# A helical minibinder against a bacterial reactive intermediate/imine deaminase

The starting design is a 94-residue minibinder that lays helices 3 and 4 against surface loops of its target, a bacterial reactive intermediate/imine deaminase.

Target sequence: MGGQEKECPHQKKVIKLKGTDISELPFSPAIKIGDWLFLSGNIGTDPSTGKLAEGIEAQTRQVLENLGALLKEAGMSYENVAKVTVYLTDIKDYDALNKVYKEYFPSERPARAVVEVHELVRGAKVEISMIAMKCSCPTEKKEHTKE

Starting design: IYERIRALLRQSPKAPELVRLFNQFEAVIAELRAVKAEIAAKGSASDADRKRDLEVYNQAADLAEQIDKGLKGEPALRARVRELMAQIIALFPQ

Both helices meet the target loop running from D46 to K51. Helix 3 also reaches target E119 and R122, and helix 4 passes target G19, T20 and D21. The binder's short tail lies by target L25, F27, I43 and V121. All structures here, and all gains, losses and neutral effects, are computational estimates rather than measurements. Each mutant is made from, and compared with, the best design so far, called the template.

1. D62L replaces a helix 3 aspartate that forms a salt bridge with target K51. Swapping in leucine is predicted to leave a weaker binder. L62 finds no lasting contact, and binder A61 also loses touch with target K51. The likely cost is the charge pairing, which leucine cannot supply.

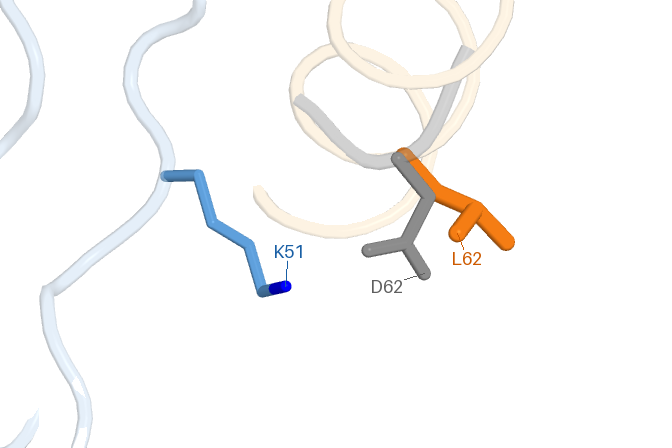
D62L beside target K51, with the old side chain in gray, the new one in orange and target residues in blue. The close-ups each come from a single predicted structure, whose polar contacts are dashed; the text follows the consensus of the predictions, so the two can differ.

2. P93M changes the tail proline, which rests on target L25 and F27 and hydrogen-bonds through its backbone to target R122. The mutant is expected to bind about as well as the template. M93 only grazes target L25 and F27, and binder Y57 loses its hydrogen bond to target R122. Binder Q94 now meets target F27, which may compensate. The swap is not kept.

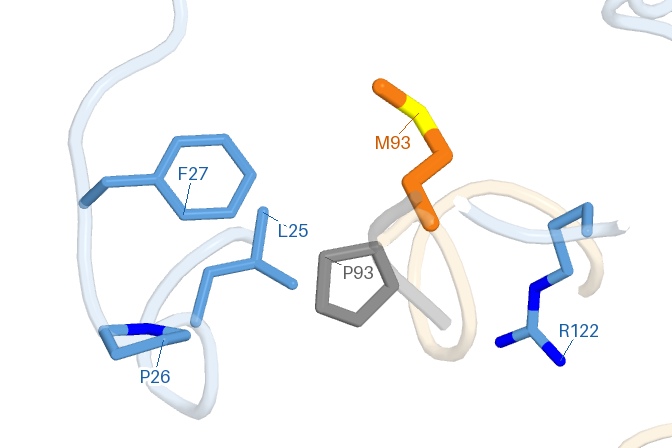
P93M with target L25, P26, F27 and R122.

3. Y57K removes a helix 3 tyrosine that lies against target G50 and R122 and hydrogen-bonds to both, at G50 through the target backbone. On this prediction, the swap would make binding weaker. K57 holds no steady contact, and the backbone hydrogen bond from binder F92 to target R122 disappears. Lysine lacks the ring's broad surface, and its positive charge probably sits poorly beside an arginine.

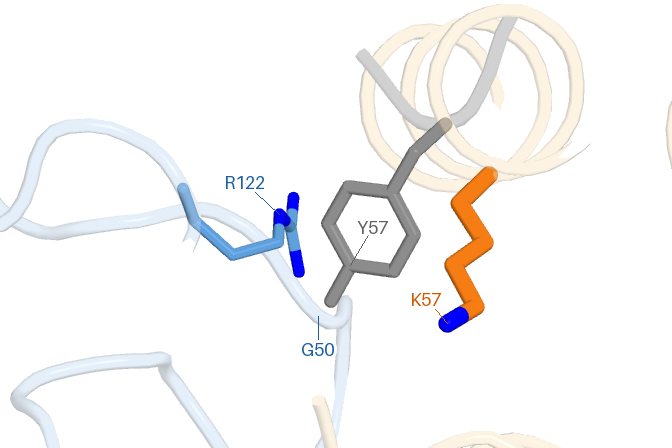
Y57K with target G50 and R122.

4. Q11E alters a helix 1 residue with no regular target contact, while L54E alters a helix 3 leucine that leans on target R122. When both enter the template, predicted binding holds steady. E11 stays out of the interface, E54 just brushes target R122, and binder Y57 loses its hydrogen bond to that arginine. Loose charge attraction may offset the lost packing. Neither swap is kept.

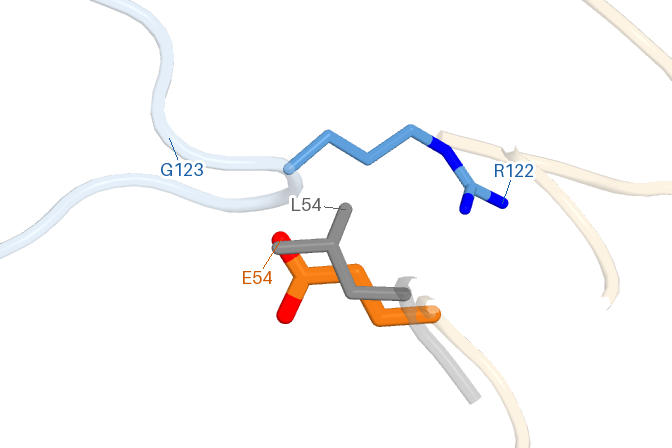
L54E with target R122 and G123.

5. A61I enlarges a helix 3 alanine set against target G50 and K51, and L91F changes a helix 4 leucine touching target D21. Swapping in the pair is expected to leave a much weaker binder. No reliable bound arrangement emerges, so there are no new contacts to inspect. Isoleucine may crowd the target loop, but the effects of the two swaps cannot be separated.

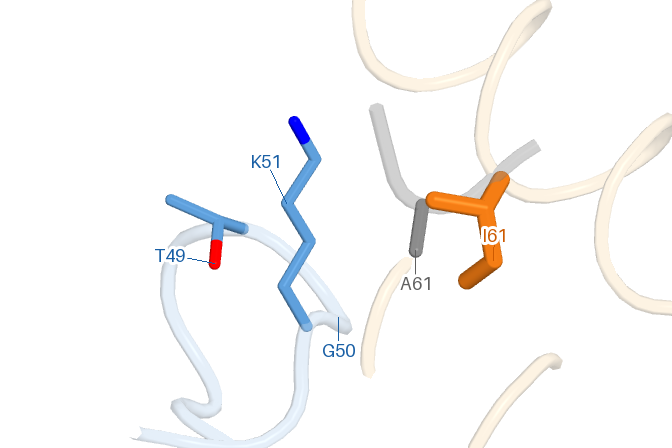
A61I with target T49, G50 and K51.

6. R82F replaces a helix 4 arginine that forms a salt bridge with target D46 and meets target S48 through packing and a backbone hydrogen bond. This mutant is predicted to bind far less avidly than the template. Its placement on the target becomes uncertain. Phenylalanine offers neither a charge nor side-chain hydrogen bonds, which suggests that the arginine is a polar anchor.

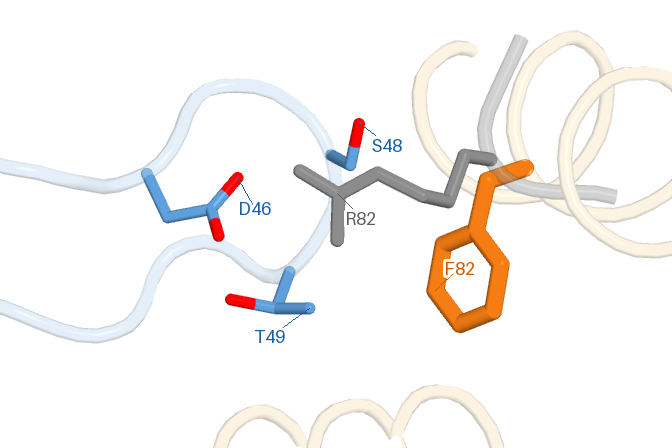
R82F with target D46, S48 and T49.

7. I89D and Q94E put acids in place of a helix 4 isoleucine touching target T49 and G50 and the terminal glutamine touching target I43 and V121. On this prediction, they would make binding much weaker. The complex has no dependable model. Burying an aspartate against the loop near target D46 could be costly, though Q94E may share the blame.

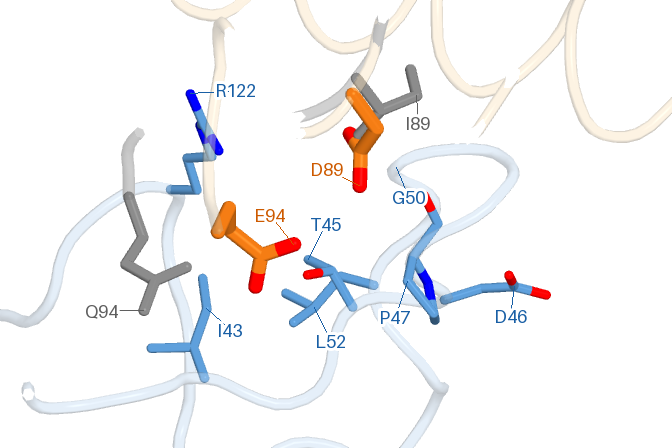
I89D and Q94E laid onto the earlier design's pose, with target I43, T45, D46, P47, G50, L52 and R122.

8. E65D shortens a helix 3 glutamate that lies along target K51 and forms a salt bridge with it. When it enters the template, computed binding is essentially unchanged. D65 still touches the lysine but no longer bridges to it, so this particular salt bridge seems dispensable, at least while an acid remains. The template keeps E65.

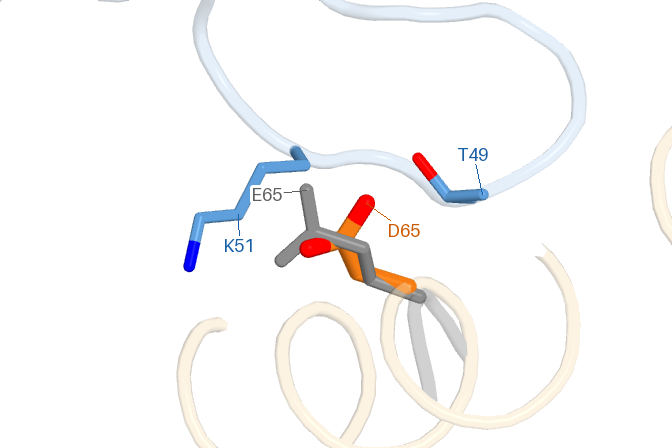
E65D with target T49 and K51.

9. A64L enlarges a helix 3 alanine against target T49, and A86S changes a helix 4 alanine that skims target P47 and S48. Swapping in both is predicted to leave a weaker binder. L64 still meets target T49, S86 lightly touches target T20, P47 and S48, and binder M85 gains contact with target S48. However, binder D68 leaves target T49, and binder Y57 and F92 lose their hydrogen bonds to target R122. Leucine may shift the helix's seating, although neither swap is tested alone.

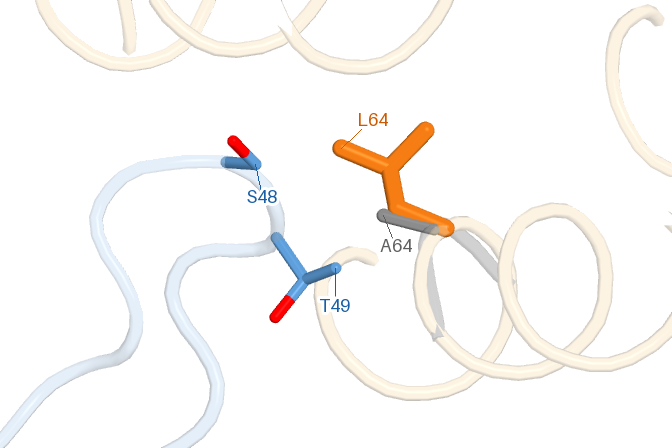
A64L with target S48 and T49.

10. A61F puts a ring on the alanine facing target G50 and K51, and M85Q changes a helix 4 methionine that grazes target S48. The mutant is expected to bind much less avidly than the template. It cannot be placed with confidence. Together with mutant 5, this hints at little room around binder position 61, but each case includes a second swap.

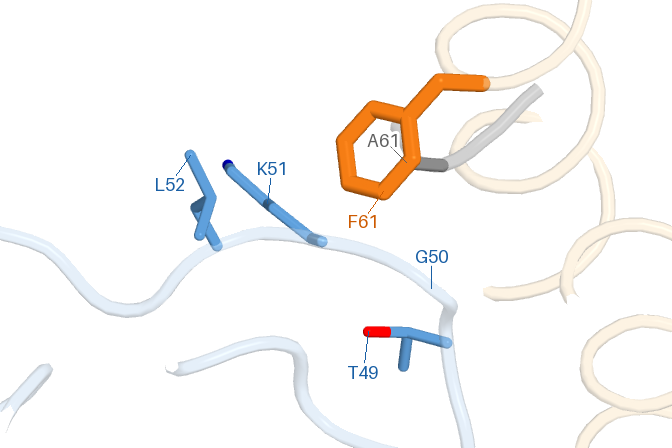
A61F with target T49, G50, K51 and L52.

11. P93Y returns to the tail proline that contacts target L25, F27 and R122. On this prediction, tyrosine would make binding no different. Y93 makes only glancing contact with those residues, and binder Y57 loses its hydrogen bond to target R122. The proline's contacts appear to matter little in this template, which stays as it is.

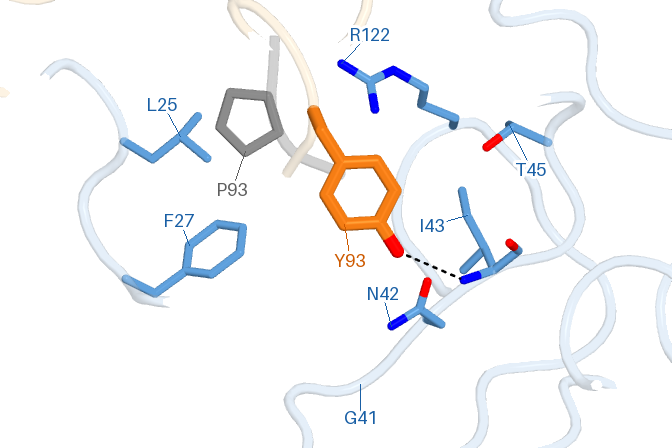
P93Y with target residues including L25, F27, I43 and R122.

12. E65F replaces the glutamate paired with target K51. When it enters the template, predicted binding declines. F65 lies against the lysine without a salt bridge, and binder A61 loses contact with it. Since aspartate also gives up the bridge at no evident cost, the position probably benefits from a nearby negative charge or accommodates a bulky ring poorly.

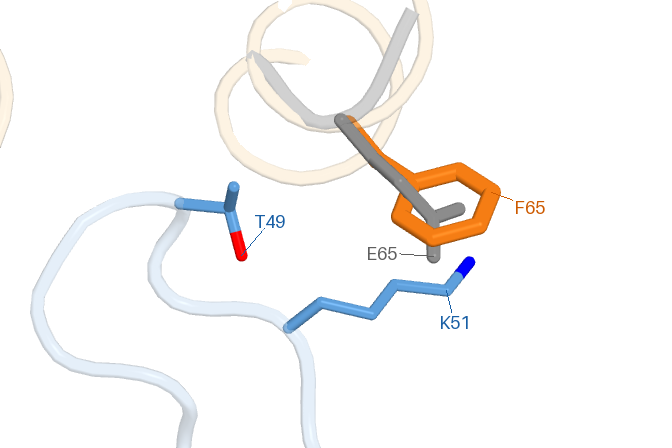
E65F with target T49 and K51.

13. A64V adds two methyl groups to the alanine resting on target T49. Swapping in valine is expected to leave a far weaker binder. No trustworthy pose is available to explain why. Size alone seems insufficient, since the larger leucine in mutant 9 still docks. Valine branches right beside the backbone, so it may be less able to turn away from the loop, and it also suits helices less well.

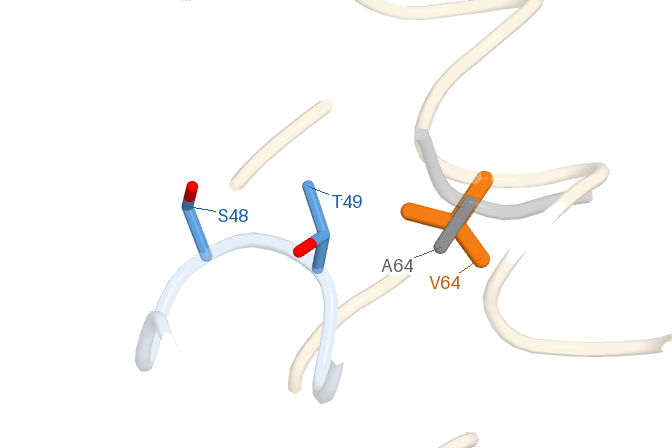
A64V with target S48 and T49.

14. I89V trims a methyl group from the helix 4 isoleucine on target T49 and G50. The mutant is predicted to bind more avidly than the template. V89 keeps contact with target T49 and exchanges target G50 for P47, suggesting that it settles more comfortably against the loop while staying hydrophobic. This mutant becomes the template.

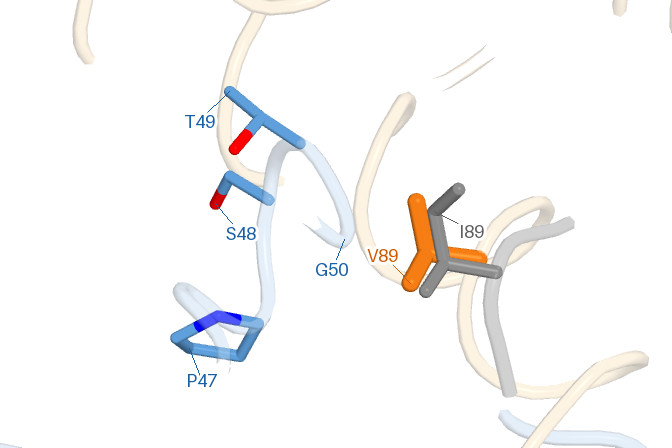
I89V with target P47, S48, T49 and G50.

15. L91K changes the leucine against target D21, and P93M again replaces the proline by target L25, F27 and R122. On this prediction, the pair would make binding stronger. K91 keeps the packing and adds a salt bridge to target D21, M93 moves to hover near target T49, G50 and R122, and binder V89 gains target S48. Binder Y57 loses its hydrogen bond to target R122, and binder A61 leaves target G50. The new charge pair is the likelier cause, as P93M alone is neutral, though that comparison uses the earlier template. Both swaps are carried forward.

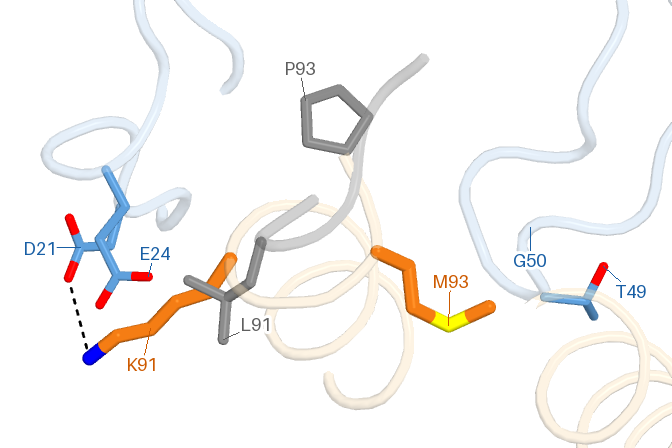
L91K and P93M, with the old binder laid onto the new pose, near target D21, E24, T49 and G50.

16. V89W puts a large aromatic in place of the valine on target P47, S48 and T49. When it enters the template, modelled binding holds steady. W89 covers target S48, T49 and G50 and hydrogen-bonds to the backbone of the first two. Binder A61 and M85 pick up target G50 and S48 respectively, and the backbone of binder F92 bonds to target R122. The added contacts bring no net gain, perhaps because fitting the ring has its own cost. The template keeps V89.

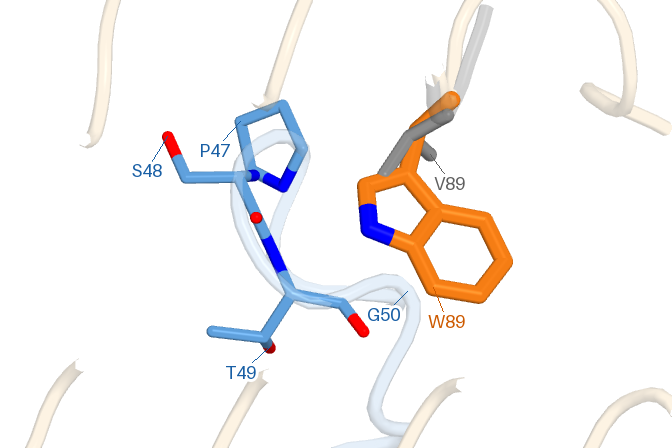
V89W with target P47, S48, T49 and G50.

17. M93Y replaces the tail methionine that loosely touches target T49, G50 and R122. Swapping in tyrosine is predicted to leave a weaker binder. Y93 settles on target L25 and F27, and binder A61 regains target G50, but binder V89 loses target S48. Redirecting the tail may disturb helix 4. Tyrosine is neutral in mutant 11, so the effect seems to depend on the surrounding sequence.

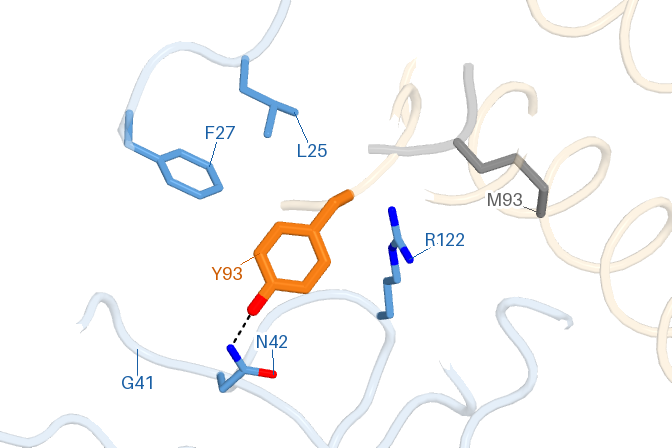
M93Y, with the old binder laid onto the new pose, near target L25, F27, G41, N42 and R122.

The best design overall is mutant 15, carrying I89V, L91K and P93M. It is predicted to bind far better than the starting design, and its interface is modelled with confidence.

Final design: IYERIRALLRQSPKAPELVRLFNQFEAVIAELRAVKAEIAAKGSASDADRKRDLEVYNQAADLAEQIDKGLKGEPALRARVRELMAQIVAKFMQ

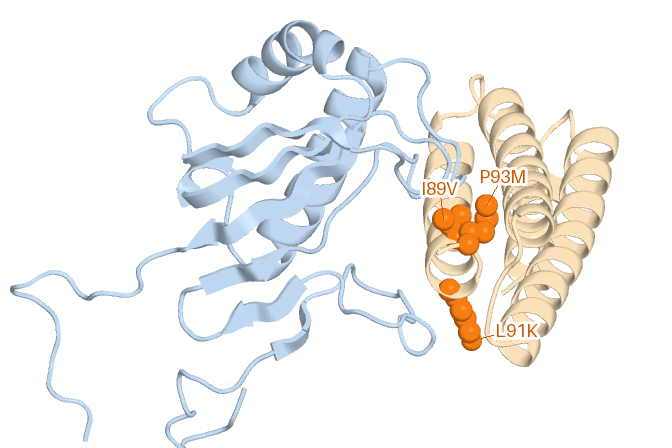
The final complex, with the target in pale blue, the binder in pale orange and side chains that differ from the start as orange spheres.

The predictions favor a binder that fits closely around the target's D46 to K51 loop and complements the nearby charges. On the binder, that means arginine at 82 for target D46, acids at 62 and 65 for target K51, and probably lysine at 91 for target D21. Tyrosine at 57 supplies a ring that spans target G50 and R122. Alanine is favored at binder position 64, and probably at 61. Position 89 suits a hydrophobic side chain, with valine ahead of isoleucine and tryptophan about level with valine. Tail position 93 is more permissive, although methionine is preferred to tyrosine in the final setting.

The predictions disfavor hydrophobic replacements at binder positions 62, 65 and 82, lysine at 57 and valine at 64. On the weaker evidence of paired swaps, they also argue against bulky residues at 61 or 64 and an acid at 89.